Scientist: The target is FMN reductase from Prauserella marina: MTEDPPFGLVLYLTGGSSLGCVTSTRAIKVLGIGGSLREGSQSERALRVALAGAAEAGAHTTAITASGLDLPFFDAGVTDRSNKAIELIEAIREADGLIIGSPGYHGALSGLVKNALDYAEDLRSDRRPYLEGRAVGLVAVAFGWQAAVGTLNQLRTITHALRGWPTPLGGAVNSAEVKFDDIGGASEEKVVNTLRLIGRQVAEFAVAQGRV

The starting minibinder is: MTEAQEERLEELEEMMDNLEEFIELQEERLEYYKPYENSDDPEDRKIYKNARRFLAYVIRLYDKYEEEYEELLK

Predicted complex (target, then binder):
């Protein structure tokens, strides 16, 4: 019945642009998933740099990290989900895009991050099952370039298997060369710029995909 | 060619390779939704229109990166 309002041009009047958005679509929701159980891990910090890029592009960002990843092993036969699992499942359901950040362990993403992603199975009957219709930014932090790239490639494979749409740019971060601080920076400015661009791509793909 | 330019070329190559794969997926998605184009359900028609628009967007993004790539090689 009621159509979504047409896209308005959101103009800020600083610099003399005309004011006027009749209505806007809701902000793009971007969910970060990643890190380790320890708060402030390097992979969590890298993830948050990419989330900042999505926020700069206008997305509303949230993150499930640290204790939020402390989930039972995924079991497809169990329907009595913990509160944290319910929160994760609902956050994925509502997300227009995701950013996934993982450390690289033994040639792969962490078991912790993989377990969180397995909960996407609970969306199997949704109109958008699993991660379908969602742009996904991917960040791998590992010691050594081959480990970082290998982990990133596995994240891409998993994302495709879950029907998500990985952004063209992925983040392979070599922790032998890069350290992240707790305020959104890193020892290599180009890495920060790349991660922020990944976040921007997530927001832009989500807009391009899902907007009327 | 500077080190910064070489790094950008590598980024563009990565993005273009990934976009080629992505374009193929979006072409398959658009074909899957072809029967929705004339559905009586306006939500189905929206799905098809959005898939078509998104494919066009991804192709334009690829073309933009390809132009930048060629300019850097000059």
């Amino acid at each position: 019945m009621t159509e979504d309002p047409p896209f308005g041009l959101v103009l800020y009047l600083t610099g003399g642009s005309s004011l006027g958005c009749v209505t806007s679509t809701r902000a793009i929701k971007v969910l970060g998933i990643g890190g380790s159980l320890r708060e402030g891990s390097q992979s969590e910090r890298a993830l948050r740099v990419a989330l900042a890029g999505a926020a700069e592009a206008g997305a509303h960002t949230t993150a499930i990290t640290a204790s939020g990843l402390d989930l039972p092993f995924f079991d497809a036969g169990v329907t009595d989900r913990s509160n944290k699992a319910i929160e994760l499942i609902e956050a994925i359901r509502e997300a227009d895009g995701l950013i996934i950040g993982s450390p690289g362990y033994h040639g792969a993403l962490s078991g912790l991050v993989k377990n969180a992603l397995d909960y996407a199975e609970d969306l199997r009957s949704d109109r958008r099952p699993y991660l379908e219709g969602r742009a996904v930014g991917l960040v791998a932090v590992a010691f050594g370039w081959q480990a970082a790239v290998g982990t990133l490639n596995q994240l891409r494979t998993i994302t495709h298997a879950l029907r998500g749409w990985p952004t063209p740019l992925g983040g392979a971060v070599n922790s032998a060369e890069v350290k992240f601080d707790d305020i959104g920076g890193a020892s290599e400015e180009k890495v920060v710029n790349t991660l922020r661009l990944i976040g921007r791509q997530v927001a832009e793909f989500a807009v391009a995909q899902g907007r009327v | 060619m500077t080190e910064a330019q070489e790094e950008r070329l590598e980024e563009l190559e990565e993005m273009m390779d990934n976009l080629e794969e992505f374009i193929e997926l979006q072409e398959e998605r658009l074909e899957y939704y072809k029967p929705y184009e004339n559905s009586d359900d306006p939500e189905d028609r929206k799905i098809y229109k959005n898939a078509r628009r998104f494919l066009a967007y991804v192709i334009r993004l690829y073309d933009k990166y390809e132009e930048e790539y060629e300019e850097l090689l000059k």

Colleague: All structures and changes in binding here are predictions, not measurements.

Scientist: What does p.Glu21Leu/p.Arg53Glu do to the binder?

Colleague: Glu21, in helix 1, grazes target His160, and Arg53, in helix 2, brushes target Ala208 through Arg211. The predicted effect is neutral, so the start remains the parent sequence. Leu21 still grazes His160, while Glu53 has no lasting contact, suggesting that neither original residue contributes much here.

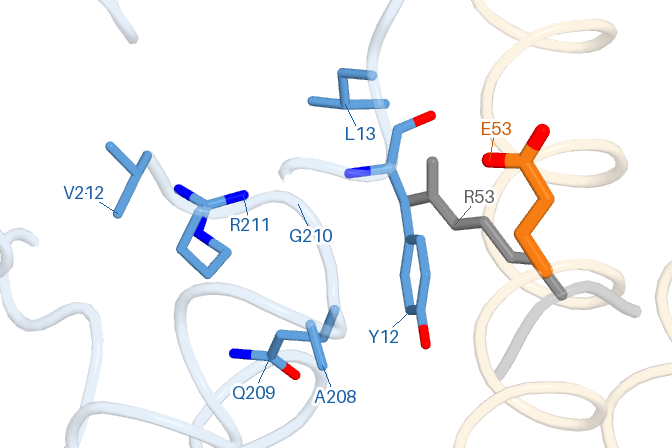
The swap p.Arg53Glu near target Ala208 through Val212, with the old side chain gray, the new one orange and target residues blue. Dashes in these pictures mark polar contacts in a single prediction; some don't hold up in repeat predictions, and the text doesn't count them.

Scientist: And p.Glu14Ile/p.Phe22Leu, in helix 1?

Colleague: Glu14 skims target Pro168 and Gly170, while Phe22 rests against target Trp165 and Phe205. Predicted affinity decreases. No reliable pose emerges, and either swap could be responsible.

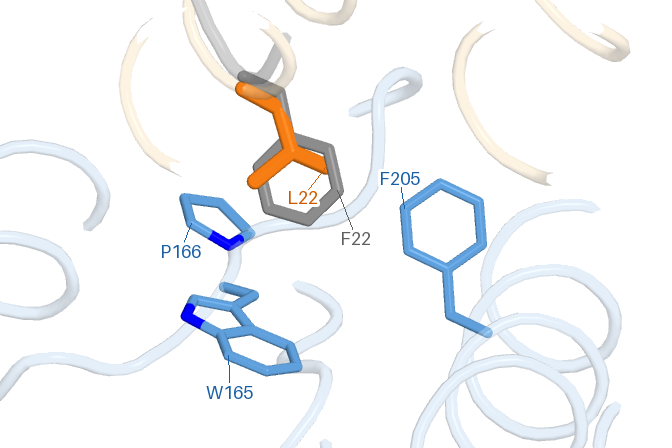
The swap p.Phe22Leu, overlaid on the earlier pose, near target Trp165 and Phe205.

Scientist: What about p.Gln26Met/p.Lys46Arg/p.Ile47Val/p.Asn50Phe?

Colleague: Ile47 lies against target Arg127. The others touch the target lightly: Gln26 at Trp165, Lys46 at Asp4 and Val212, and Asn50 at Gln209 and Gly210. This variant underperforms in silico. Its placement is uncertain, so contacts cannot explain why.

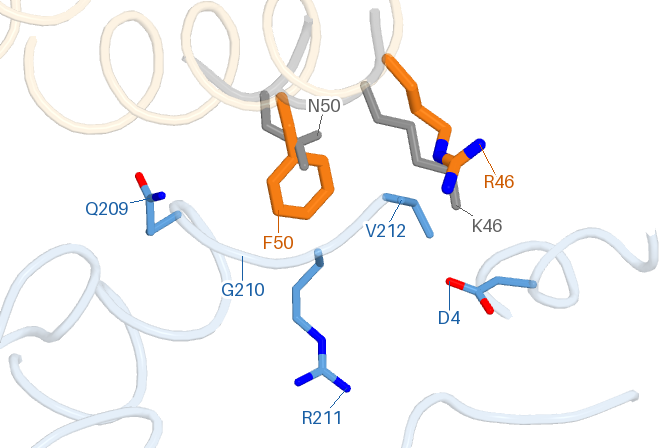
The swaps p.Lys46Arg/p.Asn50Phe, overlaid on the earlier pose, near target Asp4 and Gln209 through Val212.

Scientist: And p.Lys46Tyr alone?

Colleague: Lys46, in helix 2, only just reaches target Asp4 and Val212. The predicted effect is negative, with no dependable pose. Losing a positive charge near Asp4 might matter, though the previous trial keeps that charge and also suffers.

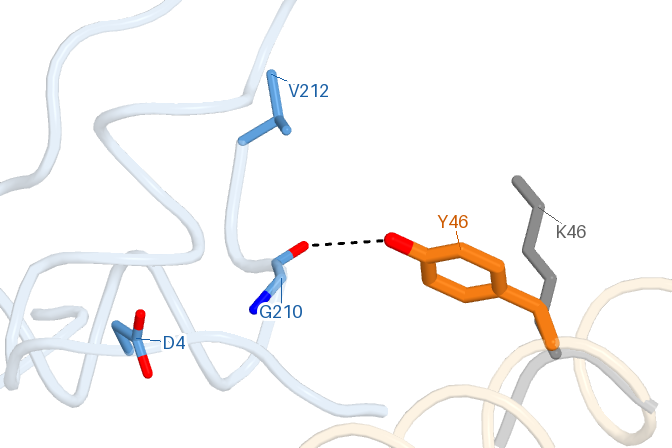
The swap p.Lys46Tyr near target Asp4, Gly210 and Val212.

Scientist: How does p.Glu11Asp/p.Asn18Gln/p.Gln26Val/p.Asn50Leu fare?

Colleague: Glu11 leans on target Leu169, and Asn18 hydrogen-bonds to target Arg156 and the Pro168 backbone. Gln26 and Asn50 make only glancing contacts. Predicted affinity decreases sharply, and no pose is trustworthy. Disturbing Asn18's bonds is a plausible cause, but this trial cannot isolate it.

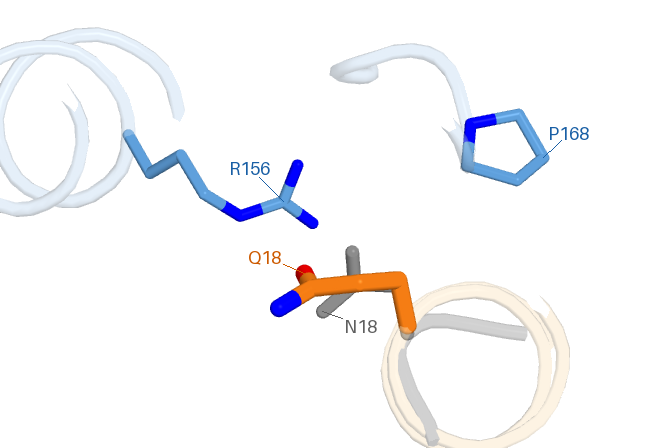
The swap p.Asn18Gln, overlaid on the earlier pose, near target Arg156 and Pro168.

Scientist: What happens with p.Asn18Phe?

Colleague: Besides bonding to them, Asn18 nestles against target Arg156 and Pro168. The variant is predicted to bind far worse and cannot be placed reliably. Phenylalanine's ring cannot replace the amide's hydrogen bonds and may crowd the site.

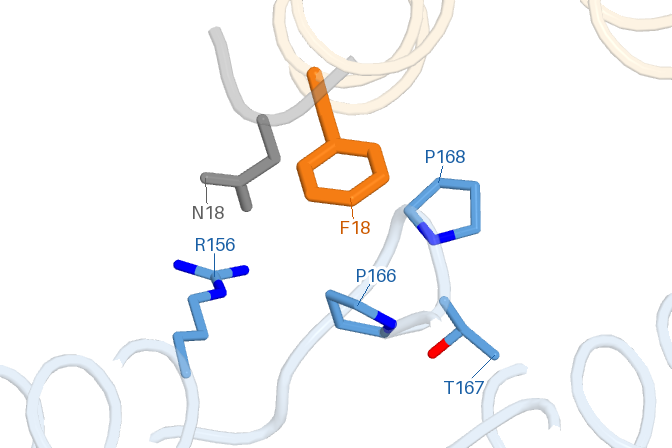
The swap p.Asn18Phe near target Arg156 and Pro168.

Scientist: And p.Met15Phe/p.Ile47Phe/p.Asn50Trp/p.Phe54Tyr?

Colleague: On the target, Met15 covers Pro168 and Leu169, Ile47 meets Arg127, Asn50 brushes Gln209 and Gly210, and Phe54 sits against Trp165, Phe205, Ala208 and Gln209. The combination underperforms in silico. In a different pose, Phe47 meets target Glu132, Trp50 and Tyr54 both reach target Trp165, and Tyr54 bonds to the target's Pro166 backbone. Phe15 has no stable contact, so the added bulk may favor helix 2 at helix 1's expense.

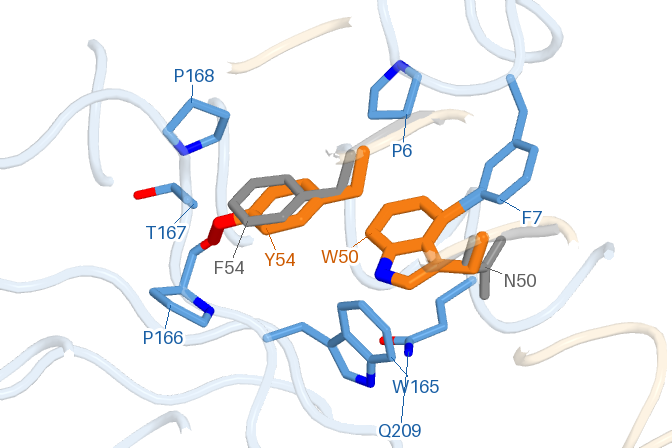
The swaps p.Asn50Trp/p.Phe54Tyr near target Trp165, Pro166 and Gln209, with the old binder overlaid on the new pose.

Scientist: What of p.Glu7Asp/p.Glu14Asn/p.Leu25Pro/p.Arg53Gln?

Colleague: Glu7 forms a salt bridge with target Lys190, Leu25 grazes target His160, and Glu14 and Arg53 have their light contacts. Predicted affinity is about unchanged. Asp7 keeps the bridge, while the other three make no persistent contact. Proline usually strains a helix, so opposing effects could be cancelling.

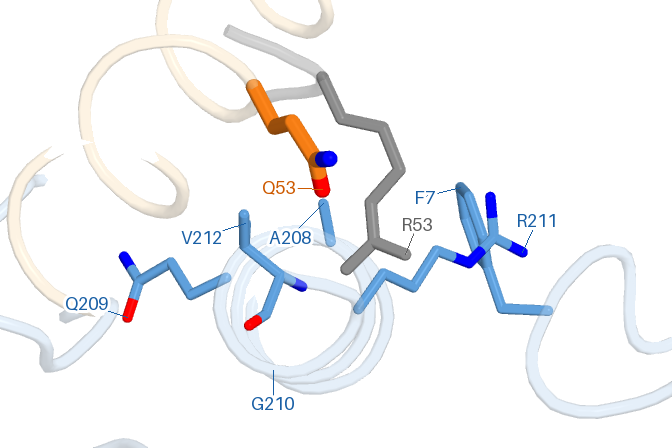
The swap p.Arg53Gln near target Ala208 through Val212.

Scientist: And p.Asn18Gln by itself?

Colleague: Asn18 holds target Arg156 and the Pro168 backbone. The predicted effect is strongly negative, without a convincing pose. Glutamine offers the same amide one carbon farther out, so exact reach appears to matter as well as polarity.

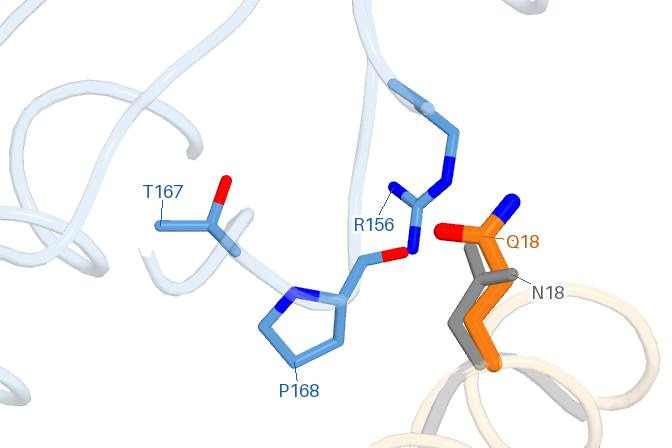
The swap p.Asn18Gln, overlaid on the earlier pose, near target Arg156, Thr167 and Pro168.

Scientist: And p.Glu7Asp by itself?

Colleague: Glu7, early in helix 1, pairs with target Lys190. Predicted affinity increases, making this the parent sequence. Asp7 forms the same salt bridge, so the contacts don't explain the gain; perhaps a shorter side chain gives up less freedom on pairing.

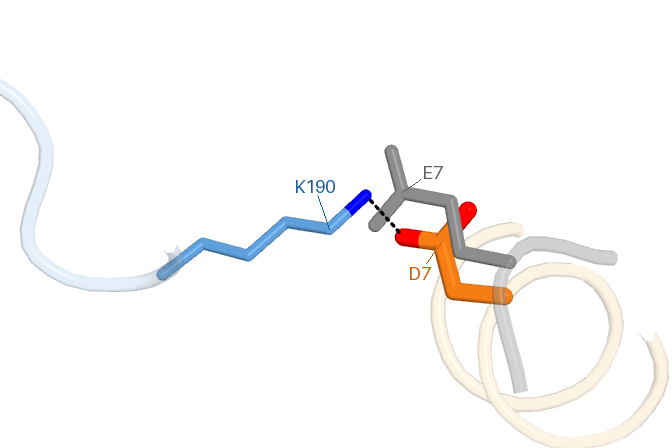
The swap p.Glu7Asp near target Lys190.

Scientist: What does p.Glu14His do?

Colleague: In this parent sequence, Glu14 hydrogen-bonds to the target's Gly170 backbone. The variant is predicted to bind worse. His14 finds no regular partner, so the lost bond probably matters. Asn14 also lacks contact in its trial, where Asp7 may mask the cost.

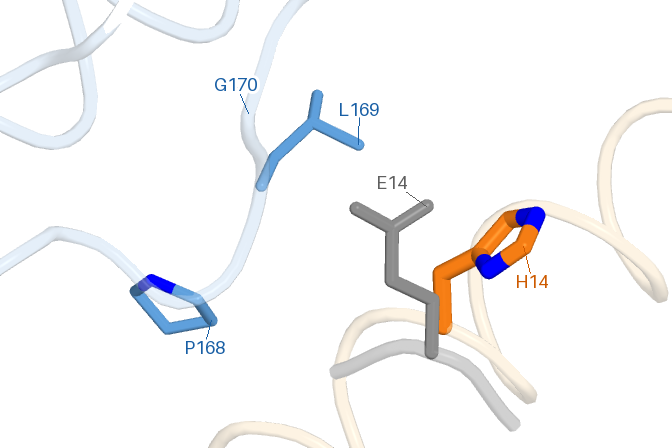
The swap p.Glu14His near target Pro168, Leu169 and Gly170.

Scientist: How about p.Asp44Asn?

Colleague: Asp44, in helix 2, forms a salt bridge with target Arg127. The predicted effect is negligible, and the swap is not kept. Asn44 loses the contact, suggesting that this bridge is dispensable.

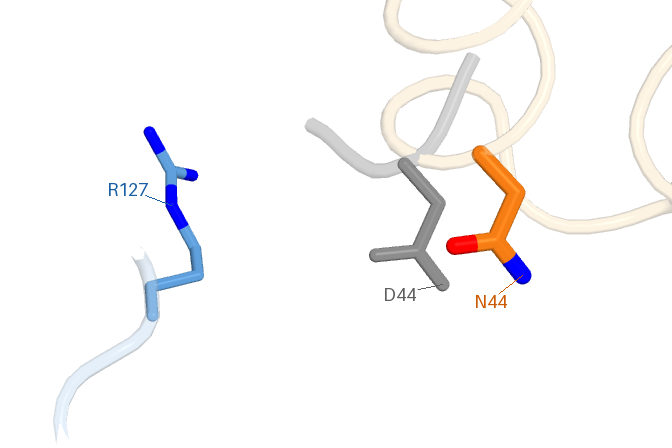
The swap p.Asp44Asn near target Arg127.

Scientist: And p.Leu25His/p.Phe54Ile?

Colleague: Leu25 skims target His160, while Phe54 contacts target Trp165, Phe205, Ala208 and Gln209. The pair outperforms in silico and is carried forward. His25 still skims His160, and Ile54 retains all those partners but Ala208. Binder Val58 now reaches target Phe205, and binder Arg53 bonds to the target's Gln209 backbone. The smaller residue may let helix 2 settle closer, though neither swap is tested alone.

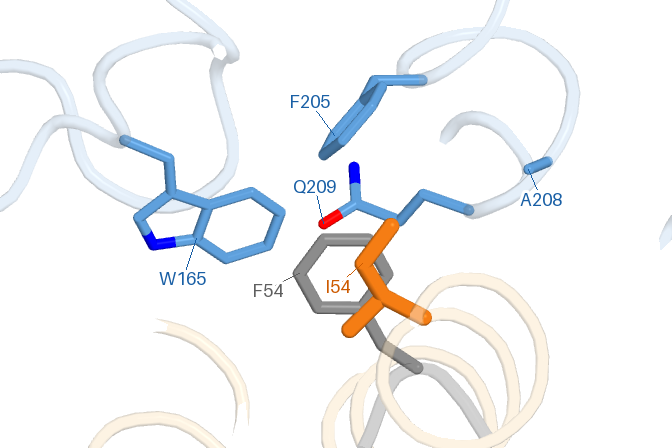
The swap p.Phe54Ile near target Trp165, Phe205, Ala208 and Gln209.

Scientist: What about p.Arg29Ala?

Colleague: Arg29, in helix 1, forms a salt bridge with target Glu132 and lies against target Trp165. Predicted affinity decreases greatly. Ala29 keeps neither contact, and the pose shifts, also costing binder Phe22 its contact with target Phe205 and binder Asp41 its bridge to target Arg127. The long, charged side chain probably helps position the whole binder.

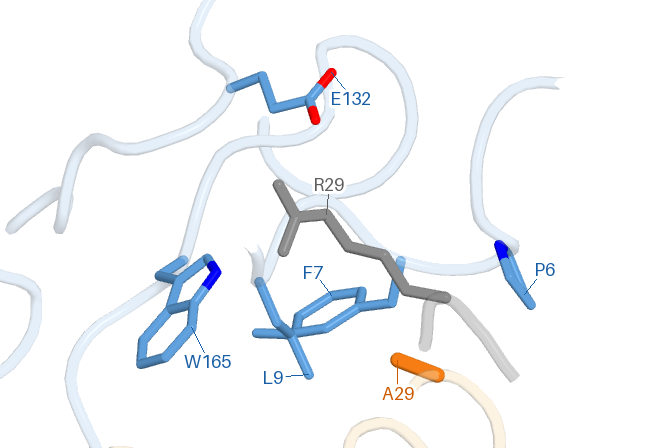
The swap p.Arg29Ala near target Glu132 and Trp165.

Scientist: And p.Phe22Asn?

Colleague: Phe22 rests on the target's aromatic Trp165 and Phe205. The predicted effect is positive, giving a new parent sequence. Asn22 still touches Trp165 and hydrogen-bonds to target Arg156, His160 and the Pro166 backbone. The pose shifts, adding a salt bridge from binder Glu21 to Arg156, while some contacts disappear, including binder Arg29's with Trp165. Satisfying these polar groups apparently outweighs the lost packing, an option the earlier leucine lacks.

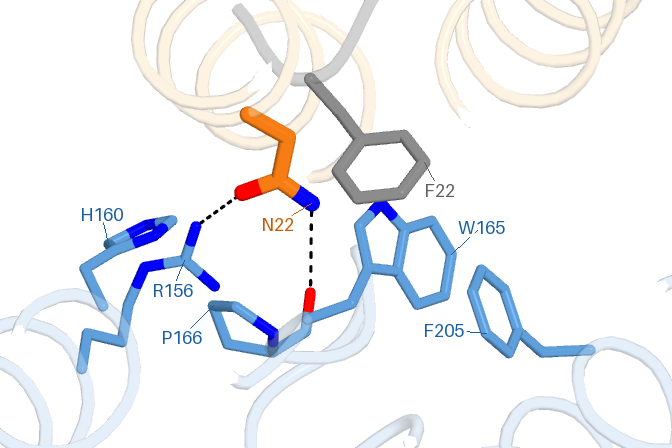
The swap p.Phe22Asn near target Arg156, His160, Trp165 and Pro166.

Scientist: How does p.Arg53Ser fare?

Colleague: Arg53 hydrogen-bonds to both the side chain and backbone of target Gln209. Predicted affinity holds roughly level, and the parent sequence stays. Ser53 keeps only the side-chain bond, so the other seems to add little.

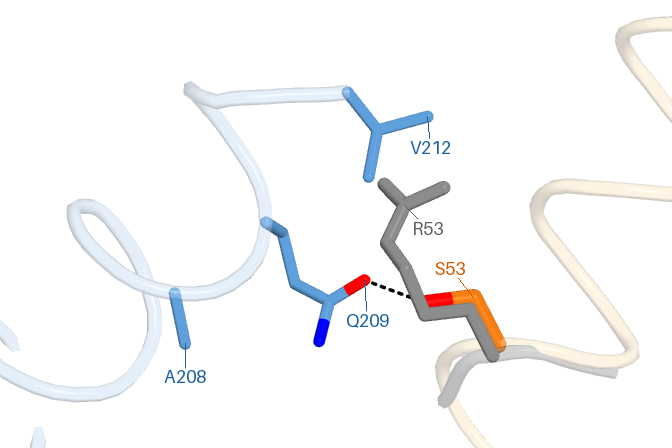
The swap p.Arg53Ser near target Ala208, Gln209 and Val212.

Scientist: And p.Glu11Gln/p.Glu13Met/p.Gln26Asp/p.Ile47Arg?

Colleague: Glu11 leans on target Leu169, Ile47 now just brushes target Arg127, and Glu13 and Gln26 have no consistent partner. The variant is predicted to bind better and becomes the parent sequence. Gln11 stays on Leu169, and Met13 remains unengaged. Asp26 hydrogen-bonds to target Trp165, and Arg47 to the Arg127 backbone. These bonds could explain the gain, but no swap is isolated.

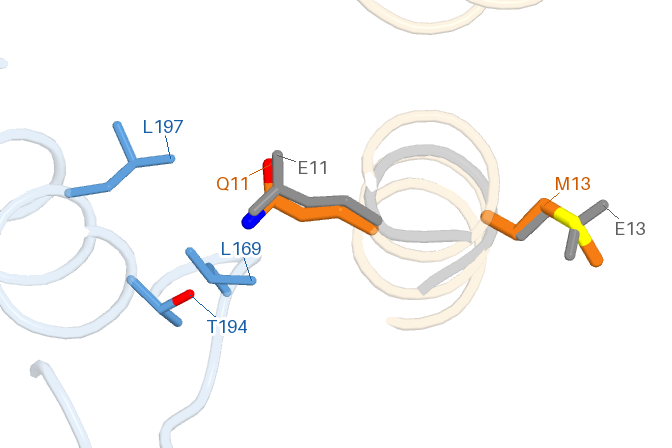
The swaps p.Glu11Gln/p.Glu13Met near target Leu169, Thr194 and Leu197.

Scientist: What about p.Asn22Gln/p.Arg29Gln/p.Ile54Leu/p.Leu61Ile?

Colleague: On the target, Asn22 bonds to Arg156, His160 and Pro166, Arg29 lies against Glu132 and Arg163, Ile54 meets Phe205, and Leu61 grazes Trp165 and Pro168. This set underperforms badly in silico. Gln22 merely rests on Trp165, Gln29 hardly reaches Glu132, Leu54 moves to target Gln209, and Ile61 skims Phe205. Binder Tyr33 also loses its bond to Glu132. The lost polar contacts are a likely cause, though the swaps cannot be separated.

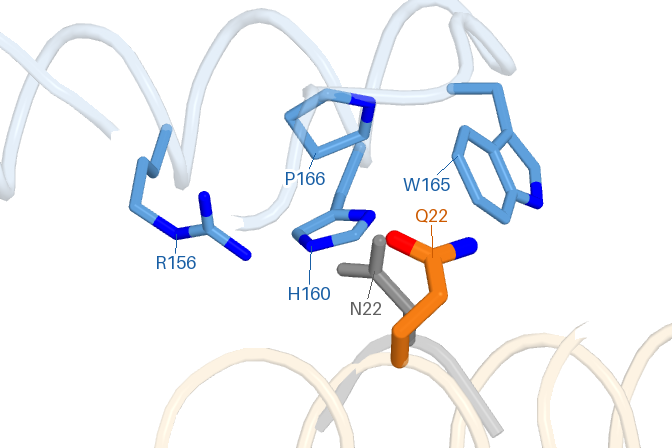
The swap p.Asn22Gln near target Arg156, His160, Trp165 and Pro166.

Scientist: Which design is best overall?

Colleague: The one carrying p.Glu7Asp/p.Glu11Gln/p.Glu13Met/p.Phe22Asn/p.Leu25His/p.Gln26Asp/p.Ile47Arg/p.Phe54Ile. It is predicted to bind far better than the start, with a confidently modelled interface.

Its sequence is: MTEAQEDRLEQLMEMMDNLEENIEHDEERLEYYKPYENSDDPEDRKRYKNARRILAYVIRLYDKYEEEYEELLK

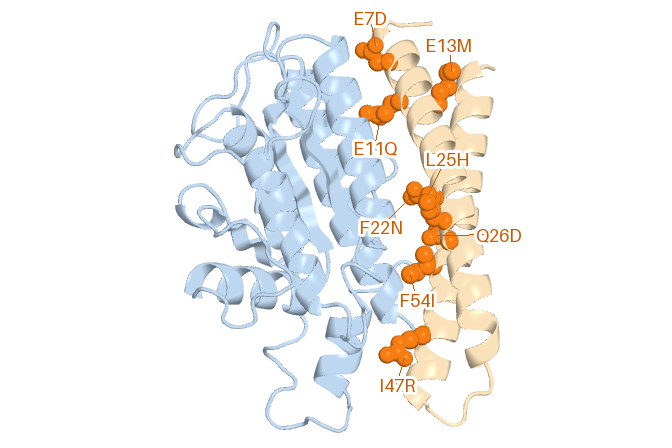
The final complex, with the target pale blue, the binder pale orange and side chains that differ from the start as orange spheres.

Scientist: So what does this target want from a binder?

Colleague: The predictions favor short amides at binder positions 18 and 22, meeting target Arg156, His160 and the backbone at Pro166 and Pro168. They also favor acidic residues at 7 and 14, facing target Lys190 and Gly170, and a long arginine at 29, beside target Glu132. Around these, binder Met15, Leu19, Ile54, Tyr57 and Val58 supply nonpolar surface for target Trp165, Pro168, Leu169 and Phe205. Binder Asp26, Arg47 and Ile54 are supported only in combinations. The predictions argue against enlarging Asn18, shortening Arg29 to alanine, putting histidine at 14, or adding several bulky aromatics at once.